The target is the TlpA family protein disulfide reductase from Akkermansia sp.

Target sequence: MGKPLSEWSSMPSGPLAEEMKGQTYMLEDGKLKKKDGKLNAKYFILYFSASWCGPCCRNAPHSVESYNKVVKENPDVEVIMCNLDQNLEAAQKWAAANNMPWPVLLRKDLTEMAKKVAPRGIPTMVLMDKDGKALQSSQNMEQLVKAAGSSRPSR

Starting binder sequence: QNLHSHFTLKQFFLIAEAIDKIAPDNPEQATIEDKALEGIFSGKVDKKFLEVFKSALKKVENSPEKSYKKDLRIEALKAAIKRAEQ

The predicted pose of the binder on its target:
């Protein structure tokens, strides 16, 4: 019988990751292409932002720097940009201009879970556990990564 | 700092979903629809967007859906129309 243990869970994805599976884009060679981020992350930071928003444009380069510093190599945390631009073309132009490293959800593809936790204003980041519970909001990505990372040492 | 407006981001999504269903006749109309959405959140809602909001409201009101979410969408669009008339 040999059903393999190839469905081996290291850690099963939660409802938030399942809603996003197959829905995000990542920048490759100047273009946004369908690609999943770290779906097995224990925590997700939903980063609500838009290219037509002045404060968001000022914030984005700092967020890219923070991501590359504390998220990129951290398997336990993923950032998903909830992009409020009108379409893929606008989101792509902005992502390319900033060399954005994170998965992007387009406005038309925002999940109901993301909409439920949407902040009052932007730019704002919402730290979520994998089950979709909102834990903390901030404009400081590194603060949110710290809050997530303090719970478990690596083995 | 947060960008503030008279509308919440949840109201923005309700209005955006309705506007996204309008089929613009030309690129200029598509631009007006995009600017109307940006205006909802940025607080720059004025008379030039009035017909966009009215068209979206008419489409939502004519939808066969009967739900609390439809009611919320109607109320958000009415608020956008009221704001645009000021």
């Amino acid at each position: 019988m040999g059903k393999p243990l190839s469905e081996w869970s290291s850690m099963p994805s939660g409802p938030l990751a399942e809603e996003m599976k197959g829905q995000t884009y990542m920048l490759e060679d100047g273009k946004l292409k369908k690609k999943d981020g770290k779906l097995n992350a224990k925590y997700f930071i939903l980063y609500f932002s838009a290219s037509w928003c002045g404060p968001c444009c000022r914030n984005a380069p700092h967020s890219v720097e923070s991501y590359n510093k504390v998220v990129k190599e951290n398997p336990d945390v993923e950032v998903i940009m909830c992009n409020l631009d009108q379409n893929l073309e606008a989101a792509q132009k902005w992502a390319a201009a900033n060399n954005m490293p994170w998965p992007v959800l387009l406005r038309k593809d925002l999940t109901e879970m993301a909409k439920k936790v949407a902040p009052r204003g932007i730019p704002t980041m919402v730290l979520m556990d994998k089950d979709g519970k909102a834990l903390q909001s901030s404009q400081n990505m590194e603060q949110l990564v710290k809050a997530a990372g303090s719970s478990r040492p690596s083995r | 700092q947060n960008l503030h407006s008279h509308f919440t981001l949840k109201q923005f999504f309700l209005i955006a979903e309705a506007i996204d269903k309008i089929a613009p006749d030309n690129p200029e109309q598509a631009t007006i629809e995009d600017k109307a959405l940006e205006g909802i959140f940025s607080g720059k809602v004025d008379k030039k967007f009035l017909e966009v909001f009215k068209s979206a409201l008419k489409k939502v009101e004519n939808s066969p859906e009967k739900s609390y979410k439809k009611d919320l969408r109607i109320e958000a669009l009415k608020a956008a129309i009221k704001r645009a008339e000021q």

All structures and binding outcomes described here are computed predictions rather than measurements.

## Design 1

The binder receives Thr8Glu, Leu9Val, Lys10Gln and Glu17Arg. Leu9 packs against target Phe48, Leu84, Ala118 and Pro119, and Glu17 forms a salt bridge with target Lys115. Thr8 grazes the target at Arg120, and Lys10 at Lys115 and Lys116.

The set is predicted to impair binding severely, and no reliable pose emerges. Valine may be too short for the hydrophobic patch, and arginine may repel Lys115. The starting binder remains the parent sequence.

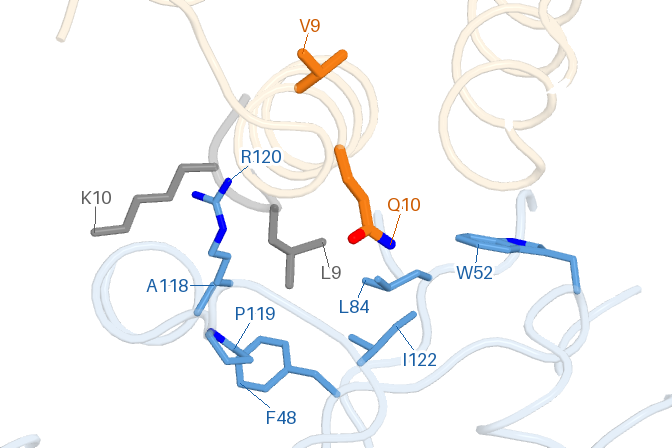
Leu9Val and Lys10Gln overlaid on the earlier pose near target Phe48, Leu84 and Ala118, with old side chains gray, new ones orange and target residues blue. Dashes in these pictures mark polar contacts in a single prediction; a bond that most other predictions lack is treated as absent in the text.

## Design 2

Glu17Asp and Asp20Tyr alter the first-helix residues that form salt bridges with target Lys115 and Arg107, respectively.

This pair underperforms badly in silico and cannot be placed with confidence. Shortening one acid and removing the other probably weakens the pairing with these positive residues.

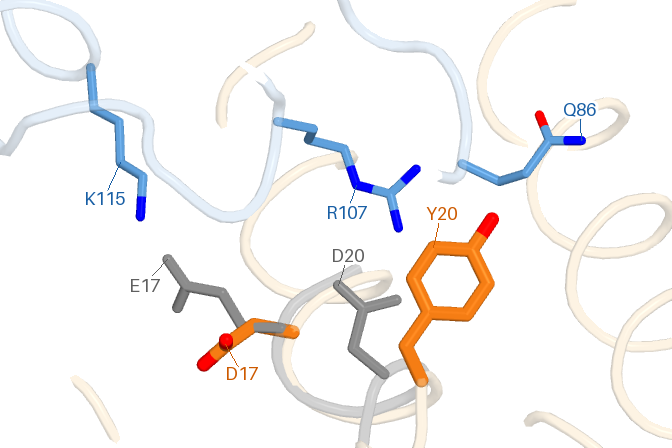
Asp20Tyr and Glu17Asp overlaid on the earlier pose beside target Arg107 and Lys115.

## Design 3

Phe13Leu is combined with Ala79Ser. Phe13 lies against target Leu84, Leu110, Lys115 and Ala118, while Ala79, in the fourth helix, has no stable target contact.

The combination is expected to help and becomes the parent sequence. Leu13 touches only Leu110, but binder Leu9 gains a backbone hydrogen bond with target Arg120, and binder Lys10 settles against Ala118. The smaller side chain may let the first helix seat better, although Ser79 could also contribute.

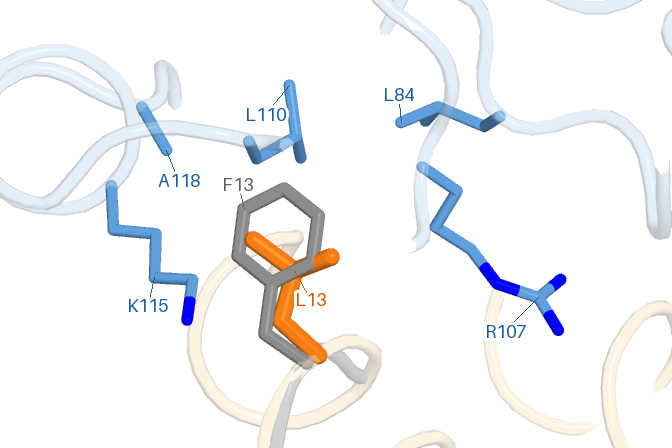
Phe13Leu near target Leu84, Leu110, Lys115 and Ala118.

## Design 4

Leu3Met changes a loop residue that now lacks steady contact, and Leu13Met changes one resting on target Leu110.

The result is computed to be highly unfavorable. Met13 reaches target Arg107 as well as Leu110, and binder Phe12 picks up Leu84. However, binder Lys10 loses its packing on Ala118 and a hydrogen bond to the Lys116 backbone, suggesting a shifted helix.

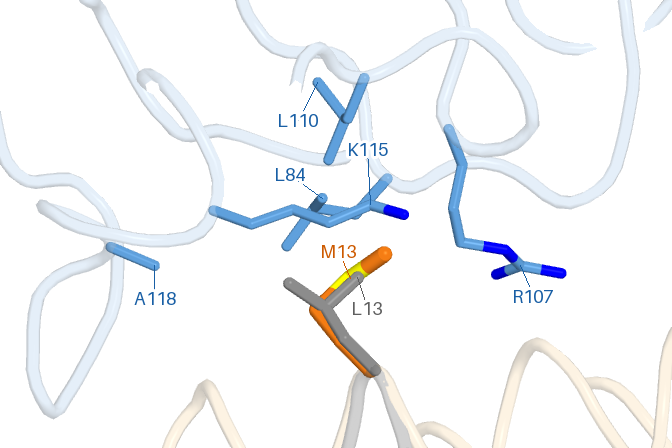
Leu13Met among target Leu84, Arg107 and Leu110.

## Design 5

Leu13Met, at the contact with target Leu110, is now paired with Phe41Met. Phe41, in the second helix, packs against target Trp52, Gly121 and Ile122.

The design underperforms its parent in silico. Met13 adds Lys115 and binder Phe12 adds Leu84, but Met41 retains only Trp52 and binder Lys10 again leaves Ala118. Flexible methionine may cover this surface less well than a flat ring.

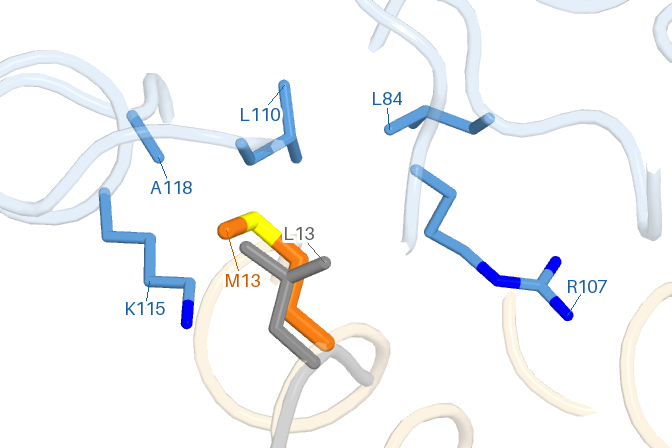
Leu13Met beside target Leu110, Lys115 and Ala118.

## Design 6

Leu9Ser and Ala16Pro both fall in the first helix. Leu9 covers the target patch around Phe48 and Leu84, and Ala16 sits against target Arg107.

These replacements are expected to hurt greatly, and the model finds no dependable pose. Serine offers little hydrophobic surface, and proline probably disrupts the helix.

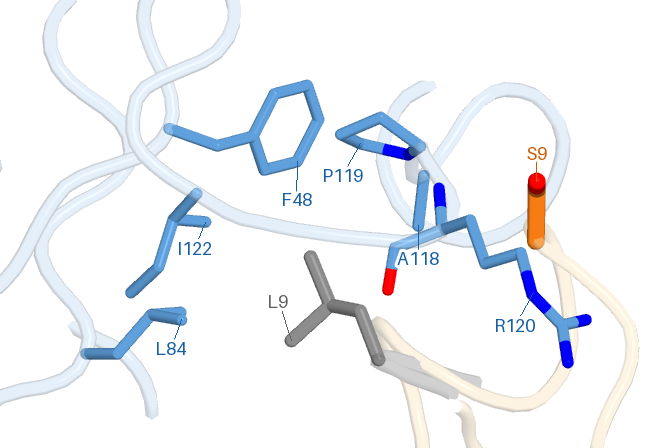
Leu9Ser overlaid on the earlier pose near target Phe48, Leu84, Ala118 and Pro119.

## Design 7

Phe12Gln replaces a ring that packs on target Trp52 and Arg107, and Asp20Glu lengthens the acid paired with Arg107.

Predicted binding is sharply impaired. Gln12 hydrogen-bonds to the target Arg120 backbone, and Glu20 keeps the salt bridge while reaching Gln86. Binder Leu9 and Lys10 lose their backbone-directed hydrogen bonds, and Lys10 leaves Ala118. A polar contact may be poor compensation for aromatic packing on Trp52.

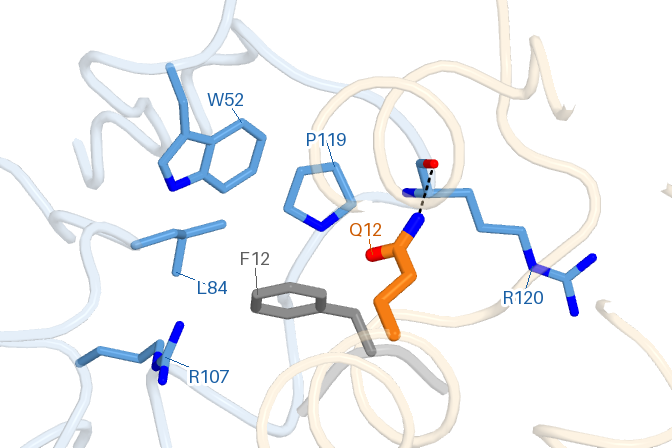
Phe12Gln near target Trp52, Arg107 and Arg120.

## Design 8

Leu13Phe restores the original residue next to target Leu110, while Glu38Met replaces a second-helix acid lying on target Trp52.

Together they are computed to be strongly unfavorable. Phe13 regains its broad contacts and Met38 still touches Trp52, but binder Lys10 comes off Ala118. Wider contact at position 13 may come at its neighbor's expense, though the effect of Met38 is not separated.

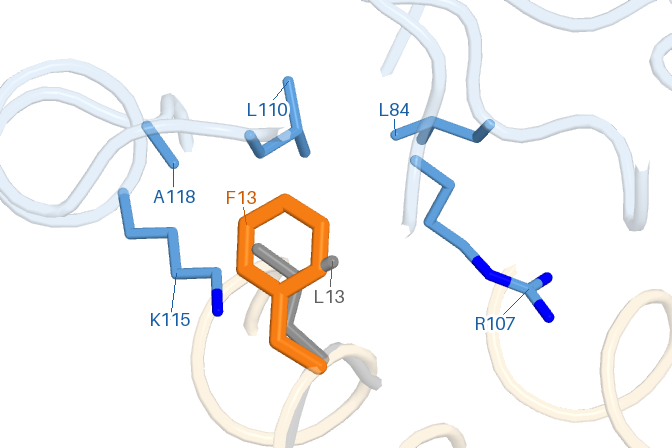
Leu13Phe against target Leu84, Leu110, Lys115 and Ala118.

## Design 9

His6Asp affects a loop residue without lasting target contact, and Leu13Trp enlarges the side chain facing target Leu110.

The variant falls far below the parent sequence in silico, with no trustworthy pose. Tryptophan may be too bulky here, consistent with the other large residues at position 13.

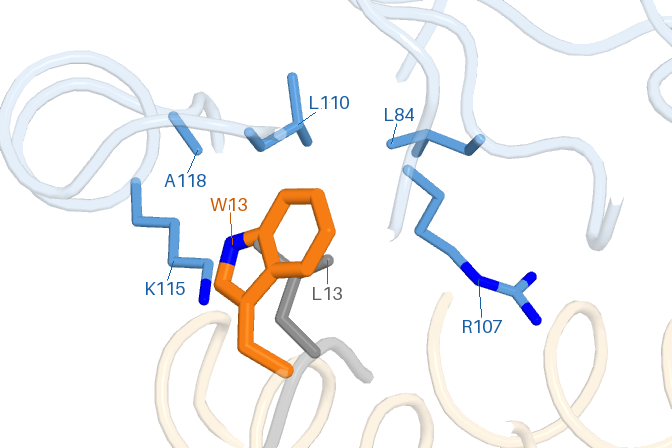
Leu13Trp near target Leu84, Leu110 and Lys115.

## Design 10

Asp34Asn and Arg83Glu are made together. Asp34, in the second helix, packs against target Gln86, whereas Arg83 makes no steady contact.

The pair is predicted to improve binding and is carried forward. Asn34 stays on Gln86 and adds a hydrogen bond to target Arg107, which binder Phe12 no longer touches. An amide can both donate and accept hydrogen bonds, which may suit this polar site. Glu83 stays off the interface, so any contribution is probably indirect.

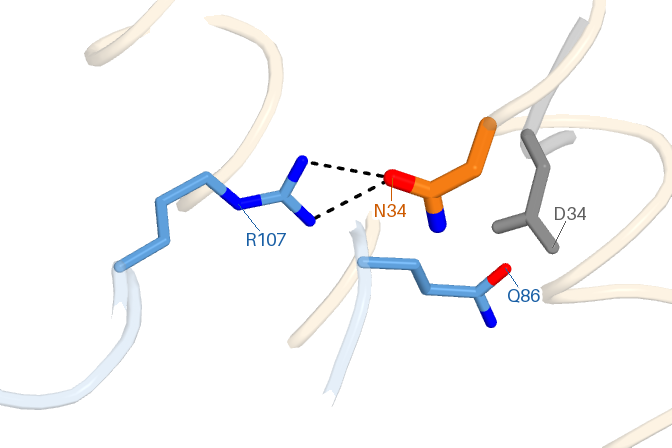
Asp34Asn beside target Gln86 and Arg107.

## Design 11

Leu9Met changes the residue on the target's Phe48 patch, and Asn34Tyr changes the one engaging target Gln86 and Arg107.

A large loss of binding is predicted. Met9 keeps only Leu84 and Ala118, and Tyr34 packs on Gln86 without the bond to Arg107. The binder's N-terminus gains contacts with target Pro55, Arg120 and Ile122, while its Thr8 and Lys10 lose theirs. Leucine's branched shape may fit the patch better.

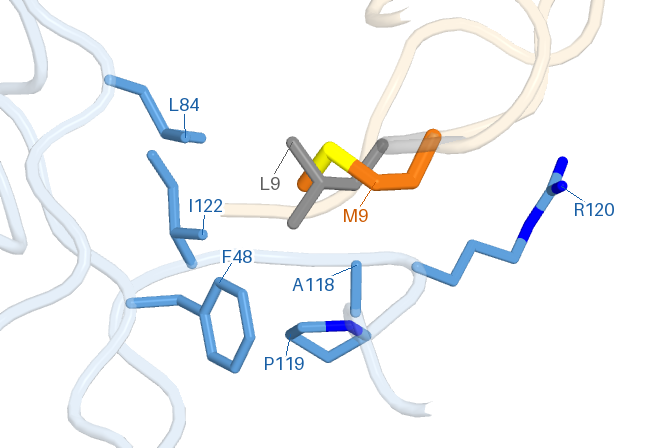
Leu9Met near target Phe48, Leu84, Ala118 and Pro119.

## Design 12

The replacements are Leu3Asp, Phe7Leu and Thr8Gln in the N-terminal loop, and Arg73Leu in the fourth helix. Of the outgoing residues, only Thr8 steadily touches the target, at Arg120.

This design outperforms the parent sequence in silico and takes its place. Gln8 still packs on Arg120, and the others remain without stable contacts. The contacts therefore do not explain the gain, and no single replacement can be credited.

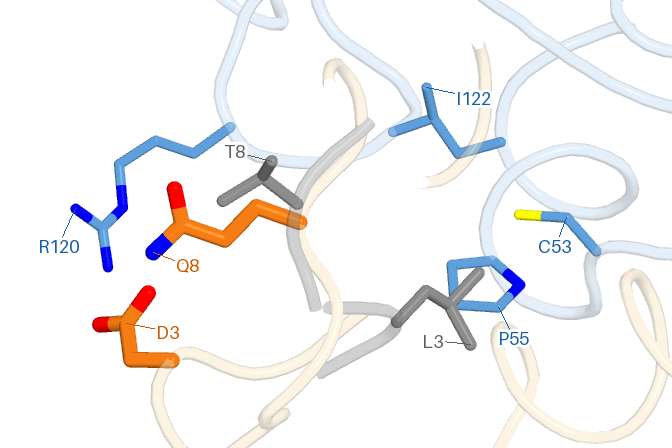
Thr8Gln and Leu3Asp near target Cys53, Pro55, Arg120 and Ile122.

## Design 13

Asp20Glu extends the partner of target Arg107, and Phe41Leu removes the ring lying on target Trp52 and Ile122.

The change is expected to hurt considerably. Both new residues keep those contacts, but hydrogen bonds disappear between binder Asn34 and target Gln86, and between binder Glu38 and target Trp52. Altered side-chain dimensions may displace the second helix.

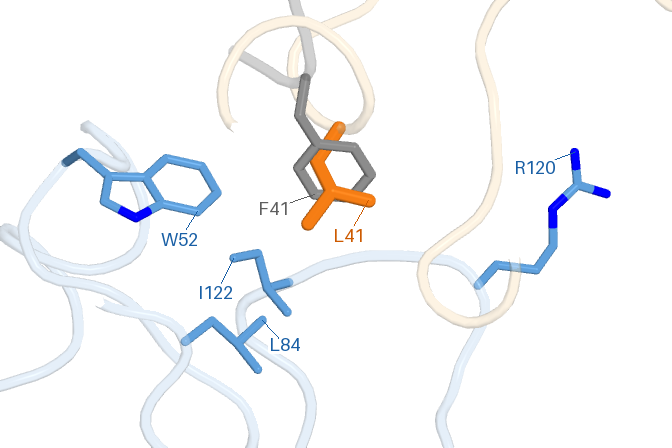
Phe41Leu next to target Trp52 and Ile122.

## Design 14

Ala16Pro and Asp20Glu both involve target Arg107, which packs against Ala16 and forms a salt bridge with Asp20.

The computed effect is very unfavorable, leaving the pose unresolved. As in design 6, proline probably distorts the helix, since it cannot donate a backbone hydrogen bond.

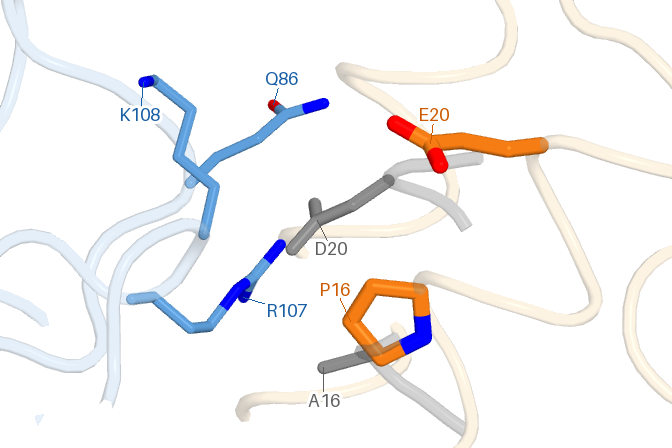
Asp20Glu and Ala16Pro overlaid on the earlier pose near target Gln86, Arg107 and Lys108.

## Design 15

Ala16Gln and Ala30Asn put amides in place of alanines. Ala16 rests on target Arg107, and Ala30 only brushes target Gln86.

In silico, the design underperforms by a wide margin. Gln16 packs on and hydrogen-bonds to Arg107, and Asn30 bonds to Gln86, but binder Asn34 loses its own bond to Gln86. The new amides may compete with an existing polar network.

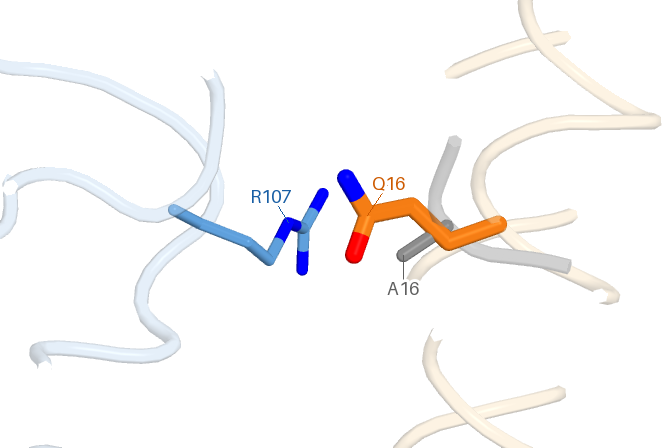
Ala16Gln beside target Arg107.

## Design 16

Leu13Phe, Asp20Asn, Thr31Val and Phe41Leu are combined. On the target, Leu13 contacts Leu110, Asp20 pairs with Arg107, Thr31 skims Gln86, and Phe41 covers Trp52 and Ile122.

This set is predicted to impair binding substantially. Phe13 spreads as far as Phe48, but Asn20 forfeits the salt bridge, Val31 makes no stable contact and Leu41 loses Ile122. Binder Lys10 also leaves Ala118, and Asn34 loses its bond to Gln86. These losses probably outweigh the extra packing.

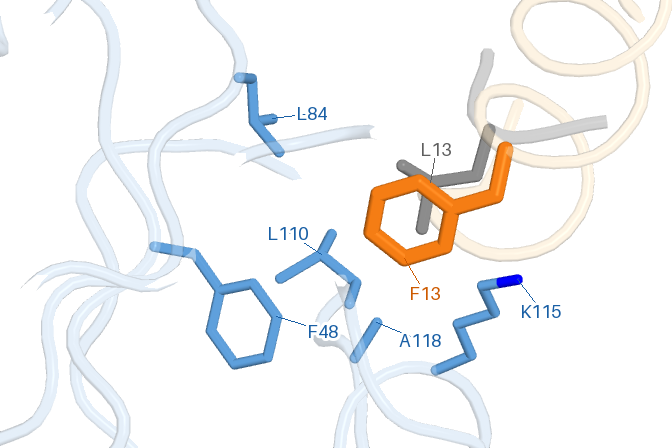
Leu13Phe among target Phe48, Leu84, Leu110, Lys115 and Ala118.

## Final sequence and target preferences

Design 12 is the best overall, with a confidently modelled interface and far better predicted binding than the start. It carries Leu3Asp, Phe7Leu, Thr8Gln, Phe13Leu, Asp34Asn, Arg73Leu, Ala79Ser and Arg83Glu.

Final binder sequence: QNDHSHLQLKQFLLIAEAIDKIAPDNPEQATIENKALEGIFSGKVDKKFLEVFKSALKKVENSPEKSYKKDLLIEALKSAIKEAEQ

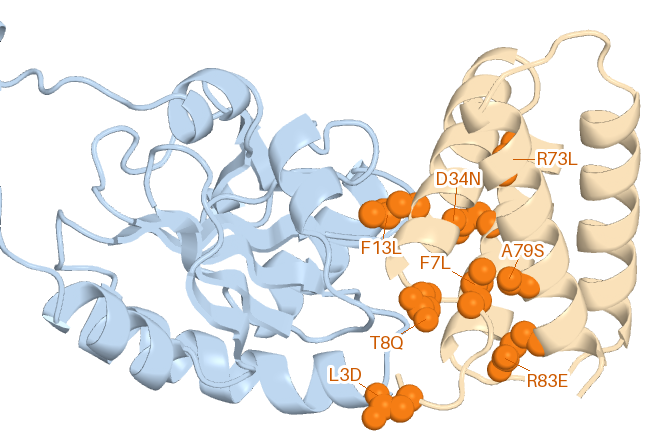
The final complex, with the target pale blue, the binder pale orange and side chains that differ from the start as orange spheres.

Because replacements were always made in groups, individual preferences are inferred. The predictions favor a hydrophobic binder face, with Leu9 on target Phe48, Leu84, Ala118 and Pro119, and aromatic Phe12 and Phe41 on target Trp52, the latter also reaching Ile122. At position 13 they favor leucine against target Leu110, apparently leaving room for binder Lys10 to engage Ala118 and the Lys116 backbone.

On the polar side, they favor small Ala16 and short, acidic Asp20 at target Arg107, Asn34 linking Gln86 and Arg107, and Glu38 hydrogen-bonded to Trp52. They weigh against proline in the first helix, larger residues at position 13, loss of the rings at positions 12 and 41, and new contacts that displace established ones.